# Fitting a minibinder to the strands of a fimbrial subunit

A surface built largely from β-strands poses a chemical puzzle: its backbone needs hydrogen-bond partners, its greasy side chains need cover, and its polar groups need compensation for lost water. Here that surface belongs to the CS1 type fimbrial major subunit from Enterobacter, and the partner is a 73-residue minibinder. All structures and binding outcomes below are computed, with nothing measured in the lab.

Target sequence: MTNLKSLTIATLLIVNASSFAASFSDNVYKEVTFEVKKAPVPITIAIIPMELIENDYPKGTKIADIKITTDNGSSQRLALRFSPTNSNQVTETSGSKTILKGKGKNFSHELPLQLVGDAVSYSSINGIDMIITETATPNYTFSAILAGEHKINAGTYTLSVEGAIYNP

Starting binder: EEEEREIYERRRKEFELEVRNADGTTRLRIGREVEIFTYGGTLGVRATLTYDAENAPPFTEEDRQRLLELQLQ

Modelled complex:
Amino acid sequence: MTNLKSLTIATLLIVNASSFAASFSDNVYKEVTFEVKKAPVPITIAIIPMELIENDYPKGTKIADIKITTDNGSSQRLALRFSPTNSNQVTETSGSKTILKGKGKNFSHELPLQLVGDAVSYSSINGIDMIITETATPNYTFSAILAGEHKINAGTYTLSVEGAIYNP
Amino acid sequence: EEEEREIYERRRKEFELEVRNADGTTRLRIGREVEIFTYGGTLGVRATLTYDAENAPPFTEEDRQRLLELQLQ
């Protein structure tokens, strides 16, 4: 009689332990059975620097072309900004503007830059101002230009941009 | 609290670009980094290019086209 009641208690404890272990370590097993999906990269960004030698350059001089292409050839409105996470760029309120610093001995050499293009608008995506194509297109080339007359020193430069598909 | 970006993937590549000059062929190393991230539910791409203008010979349009093609692959 007593042994039967003891077996019932032990059975409940075993069941509870099994349920607890199953909750922590099952086939979906805490977080290790998370869903992983490879999302295709929707765009590709190319940065093509212009041939510049050390000299004084006027406002509007093109520093680089930045081409965005949709990976599947679809027509999309394409958005671009200077990246806020490059230590050689000073983040400004507008994402279409930055101050680019040279590397090494040219770190104090600051180039004011602006993103431009034909048939573009400047609008916000998640509170971040960007330059955006007015129409949908499978590819587009923005330009980074000098925002004022400036000397450009010879040296190493690192330019960083961020692009996205604009879905209003 | 501000939402932070999440980086899904980072890709780094170096390209060697052969540029013809008066004395022959010069090899330039060009650094590229691409990051794929989300911010506020939006998928974004960051592209970074490191380029040395001190010793780069003049680029032809053909050279620029090759650099473009290497980045689009």

The binder's third strand pairs with the target backbone along Y157 to G163, while its second helix lies across target T44 to M50. Each mutant is compared with the baseline, the best design so far. Residues are the binder's unless marked as the target's.

## P58->K and F59->K

Q: I'm worried P58->K with F59->K might wreck binding. Should I be?

A: Yes, binding is predicted to worsen. P58, in the first helix, rests against target E51, whereas K58 finds no steady partner. In the following loop, K59 hydrogen-bonds to the backbone of target P49, which F59 only grazed. Contacts also change elsewhere, and neither lysine can be blamed alone.

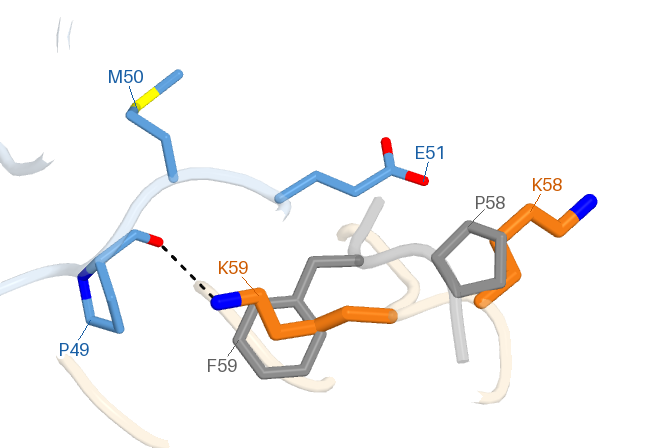
P58->K and F59->K near target P49, M50 and E51, with old side chains gray, new ones orange and target residues blue. Here and below, any dashes link polar atoms that lie close in one sampled model; the text follows the consensus of the predictions, so the two can differ.

## T48->L

Q: How does T48->L change affinity for the target?

A: It is predicted to lower it. On the pairing strand, leucine trades threonine's hydrogen bond to target S160 for packing against target T158 and S160. The A47 backbone gains a bond to that serine, but the binder shifts, suggesting leucine is too bulky.

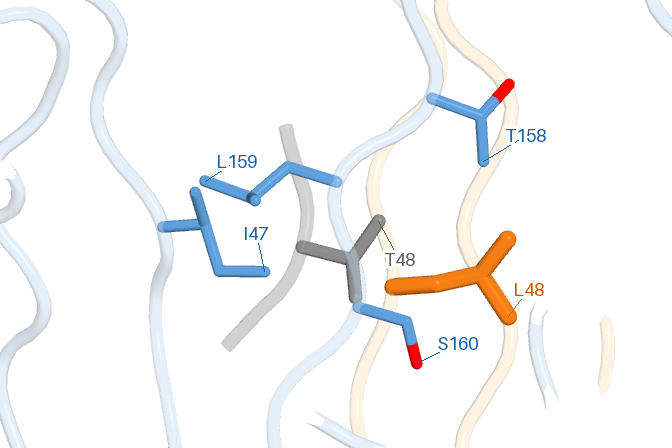
T48->L beside target T158, L159 and S160.

## P58->H

Q: Is the effect of P58->H on affinity positive, negative, or null?

A: Negative, as modelled. Histidine keeps proline's contact with target E51 and adds a hydrogen bond to it, so the contacts don't explain the loss.

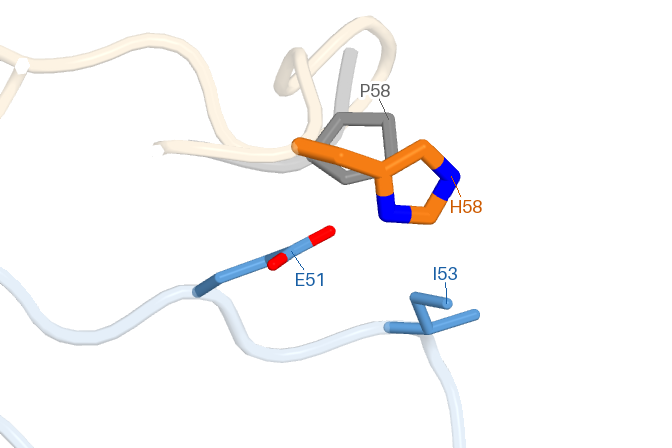
P58->H near target E51 and I53.

## T48->A

Q: Is the T48->A mutant better, worse, or the same as the baseline?

A: Predicted binding is better, and this becomes the baseline. Alanine gives up the side-chain hydrogen bond but still touches target S160, which now bonds to the A47 backbone. Leucine gained that bond too, so the advantage may lie in alanine's small size.

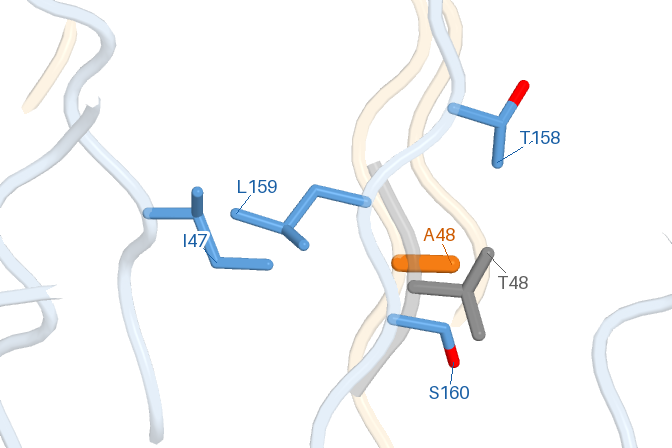
T48->A beside target T158, L159 and S160.

## R5->K and R64->V

Q: Should I worry about R5->K with R64->V?

A: Yes, binding is expected to weaken. Lysine keeps this loop's salt bridge to target E162 but loses arginine's contact with target T85. In the second helix, V64 scarcely reaches target I48, which R64 lay against. Either shortened side chain could be responsible.

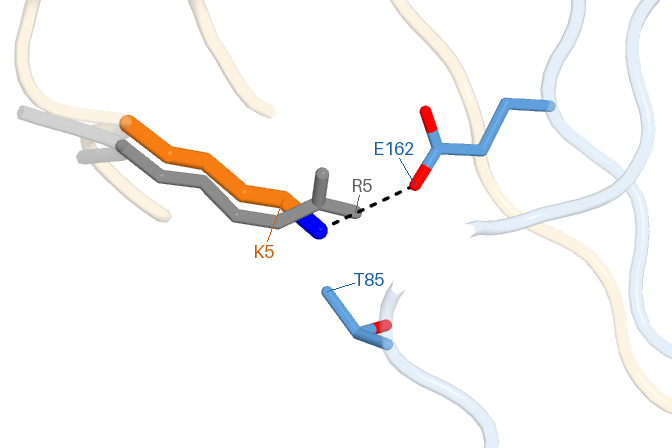
R5->K near target T85 and E162.

## N21->D and P57->A

Q: What do N21->D and P57->A do to affinity?

A: They are predicted to lower it. Neither the loop position 21 nor the helical position 57 holds a steady target contact before or after, leaving the drop unexplained.

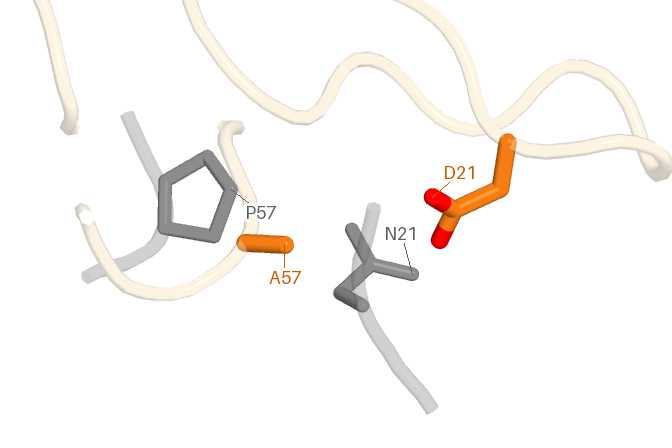
N21->D and P57->A, with the old binder laid onto the new pose and no target residue close enough to draw.

## Y8->V and A53->H

Q: Is the effect of Y8->V with A53->H positive, negative, or null?

A: Roughly null in the prediction, so the baseline stays. Position 8, in the first strand, has no steady partner either way. H53 keeps the backbone bond to target G155 and adds packing on target Y157, perhaps offset by losing the E54 salt bridge to target K105 and the P58 contact with target E51.

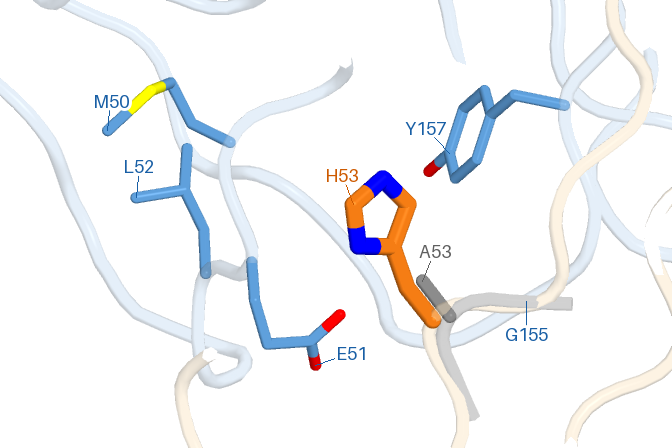
A53->H near target G155 and Y157.

## V45->T

Q: Does V45->T bind better, worse, or the same?

A: About the same, by prediction, and it is not kept. Threonine has valine's branched shape, which likely lets it preserve both the packing on target I43 and I45 and the backbone pairing with target G163.

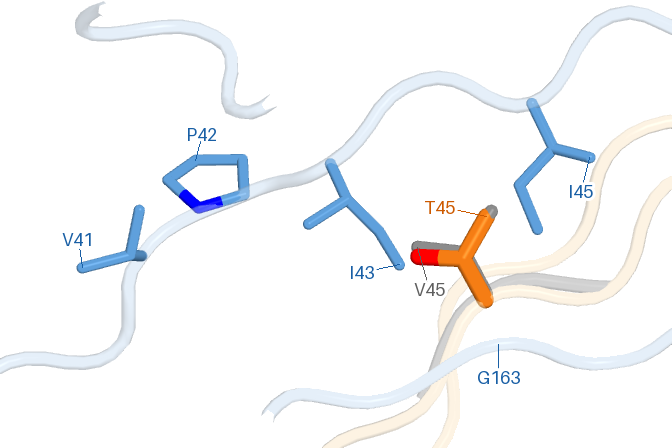
V45->T beside target I43, I45 and G163.

## R32->Y and R46->Y

Q: Could R32->Y with R46->Y damage binding?

A: Yes, modelled binding declines. Y32, in the second strand, still bonds to the backbone of target I45, and Y46 retains contact with target S83, S160 and E162. The A47 bond to target S160 disappears, however, and removing positive charge near target E162 may also hurt.

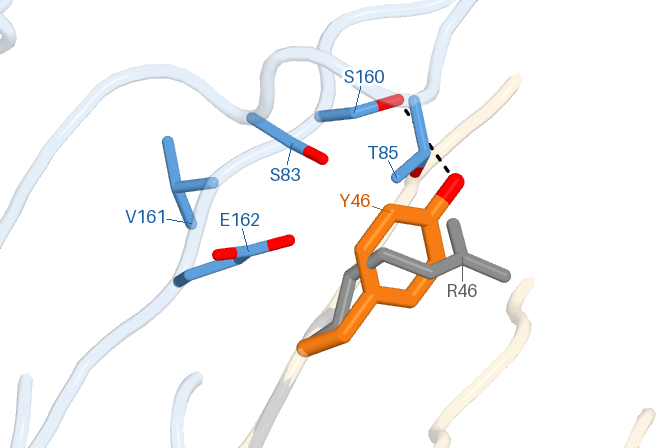
R46->Y near target S83, S160 and E162.

## R5->Y

Q: How does R5->Y change affinity?

A: It is predicted to lower it sharply. Arginine formed a salt bridge with target E162 and touched target T85. Tyrosine holds nothing steadily, and the pose shifts. That charge pair seems to help position the binder, despite the like charge of target R81 nearby.

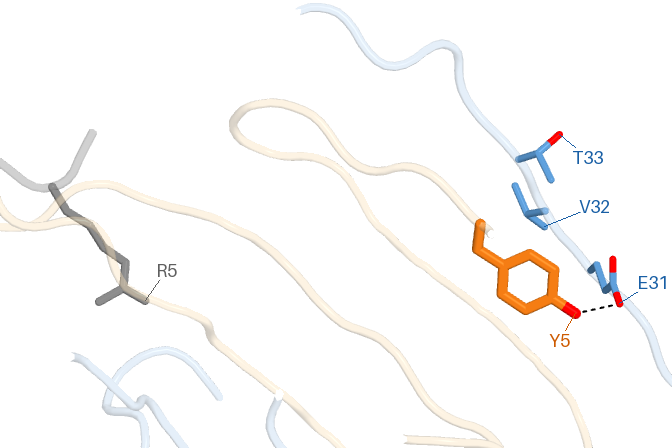
R5->Y with target E31, V32 and T33, the old binder laid onto the new pose.

## A48->T, P58->A and Q65->E

Q: Are A48->T, P58->A and Q65->E together positive, negative, or null?

A: Strongly negative, as computed. T48 regains its hydrogen bond to target S160 at the expense of A47's, reversing an earlier gain. A58 hardly reaches target E51, and position 65 has no steady contact either way. The reversal probably explains part of the fall.

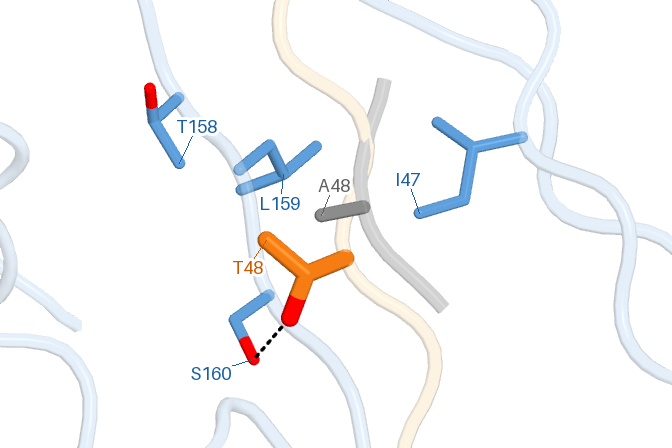
A48->T beside target T158, L159 and S160.

## P58->Y

Q: Is P58->Y better, worse, or the same as the baseline?

A: Predicted binding is about the same, so proline stays. Tyrosine takes over the packing on target E51, and the E54 salt bridge to target K105 is lost at little apparent cost.

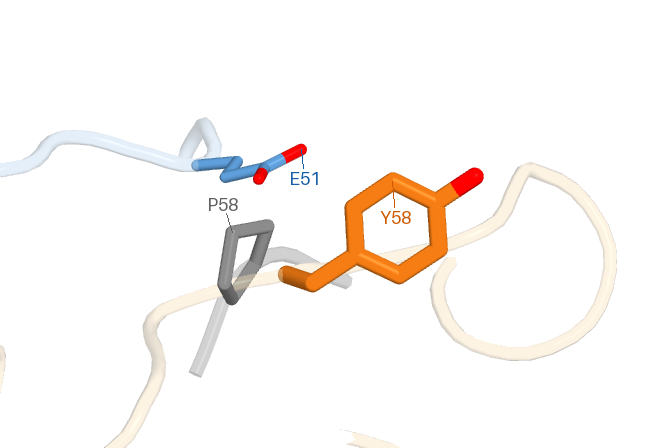
P58->Y beside target E51.

## I36->V, L43->M and L67->V

Q: I'm worried about combining I36->V, L43->M and L67->V. Should I be?

A: Yes, binding is predicted to worsen greatly. Position 36 lacks a steady contact here, and M43 settles against target P40, which leucine only brushed. L67 covered target I48 and P49, but the shorter valine barely reaches the surface, and L68 loses target K67. Weaker helix packing is a plausible cause, though not an isolated one.

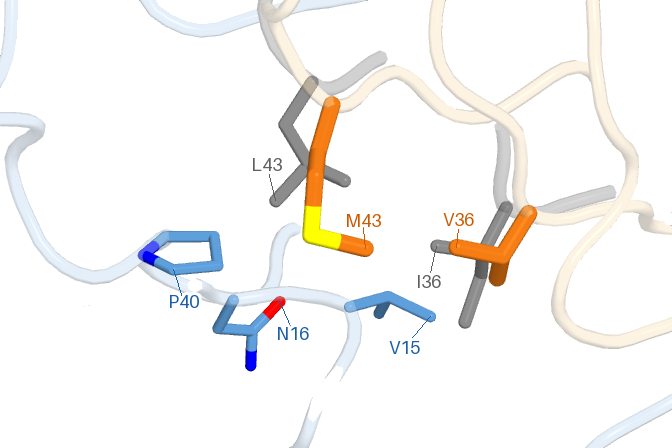
I36->V and L43->M with target V15, N16 and P40, the old binder laid onto the new pose.

## T60->N and L67->Y

Q: How do T60->N and L67->Y change affinity?

A: Predicted affinity plunges, and no reliable bound arrangement emerges. T60, in a loop, had no steady partner, so suspicion falls on the large, polar tyrosine replacing leucine against target I48 and P49.

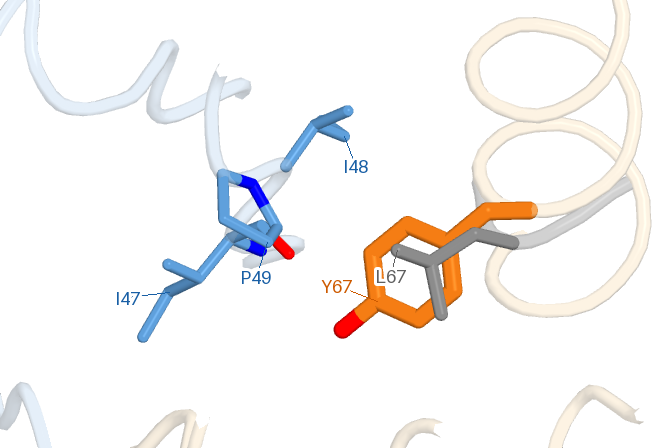
L67->Y near target I47, I48 and P49, the mutant laid onto the earlier design's pose.

## G44->F, Y51->F and P57->A

Q: Is the effect of G44->F, Y51->F and P57->A positive, negative, or null?

A: Positive in the prediction, and all three enter the baseline. Glycine offered no side chain, whereas F44 reaches from the pairing strand onto target I125, I128, M130 and A164. F51 keeps its backbone pairing and its contact with target P49, adding packing on target Y157. A57 has no steady contact. Covering the greasy patch likely helps, but the credit cannot be divided.

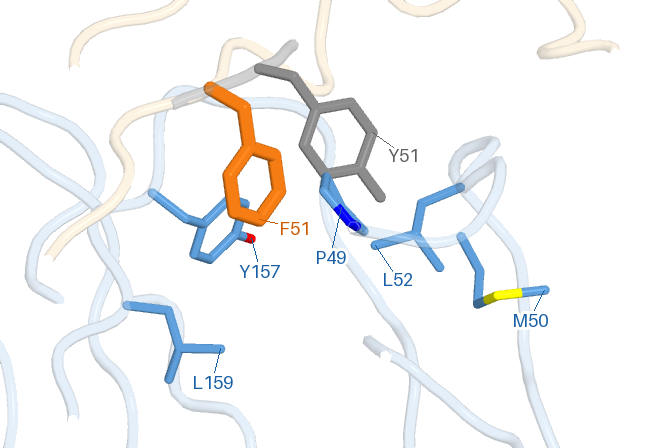
Y51->F near target P49, Y157 and L159.

## F59->H

Q: Is the F59->H mutant better, worse, or the same?

A: About the same, as modelled, and it is set aside. Histidine exchanges packing on target P49 for packing and a hydrogen bond with target E51, apparently an even trade.

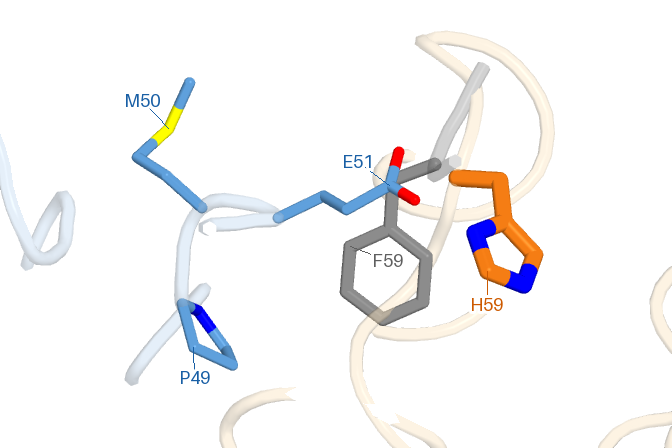
F59->H near target P49, M50 and E51.

## N21->S and P58->L

Q: Might N21->S with P58->L wreck binding?

A: No, predicted binding improves, and both join the baseline. Neither new residue steadily touches the target, and P58 only skimmed target E51. The effect may be indirect: A57 now meets target I53, I36 meets target V41, and L43 moves from target P40 to P42.

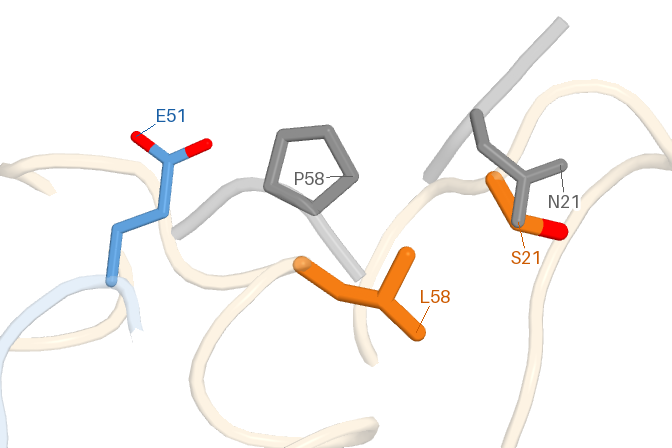
N21->S and P58->L, with target E51.

## F37->H, G41->L and F44->H

Q: What do F37->H, G41->L and F44->H do to affinity?

A: They are predicted to lower it drastically, leaving no trustworthy pose. F37 lay against target E162, G41 sat in a loop by target N126, and F44 covered the patch around target I128. Polar histidine may suit that patch poorly, or the loop may need glycine's flexibility.

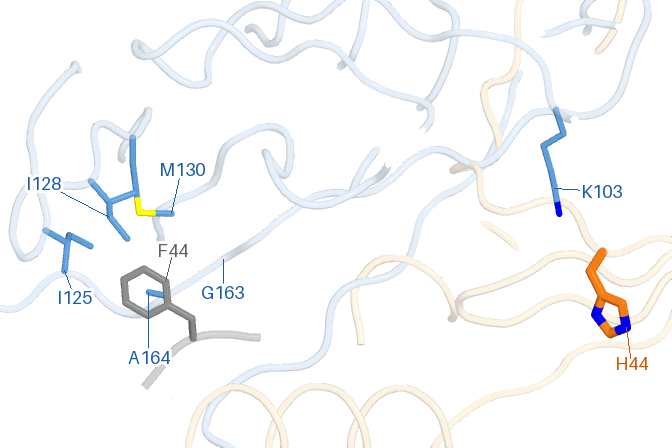
F44->H near target I125, I128, M130 and A164, the mutant laid onto the earlier design's pose.

## What this target wants

The best design carries N21->S, G44->F, T48->A, Y51->F, P57->A and P58->L, and is predicted to bind far better than the start.

Final binder: EEEEREIYERRRKEFELEVRSADGTTRLRIGREVEIFTYGGTLFVRAALTFDAENAALFTEEDRQRLLELQLQ

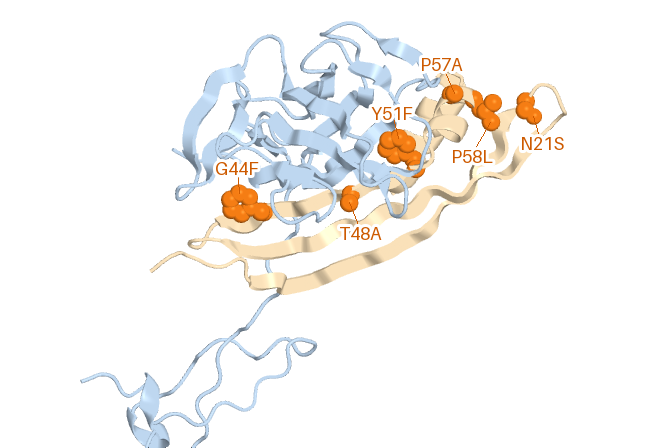
The final complex, with the target pale blue, the binder pale orange and side chains that differ from the start as orange spheres.

The predictions favor a strand whose positions 45, 47, 49 and 51 pair with the target backbone, with L49 covering target I47 and P49. Position 45 accepts valine or threonine, while 48 does best with small alanine. Phenylalanines at 44 and 51, gained together, cover nonpolar surface around target I128 and Y157.

Around that strand, the predictions favor arginine at 5, paired with target E162, and keeping R32, R46, R64 and L67, although those four were only changed alongside other residues. They argue against leucine at 48, tyrosine at 5, and shrinking or enlarging L67. Adding hydrogen bonds to target E51 brings no predicted gain.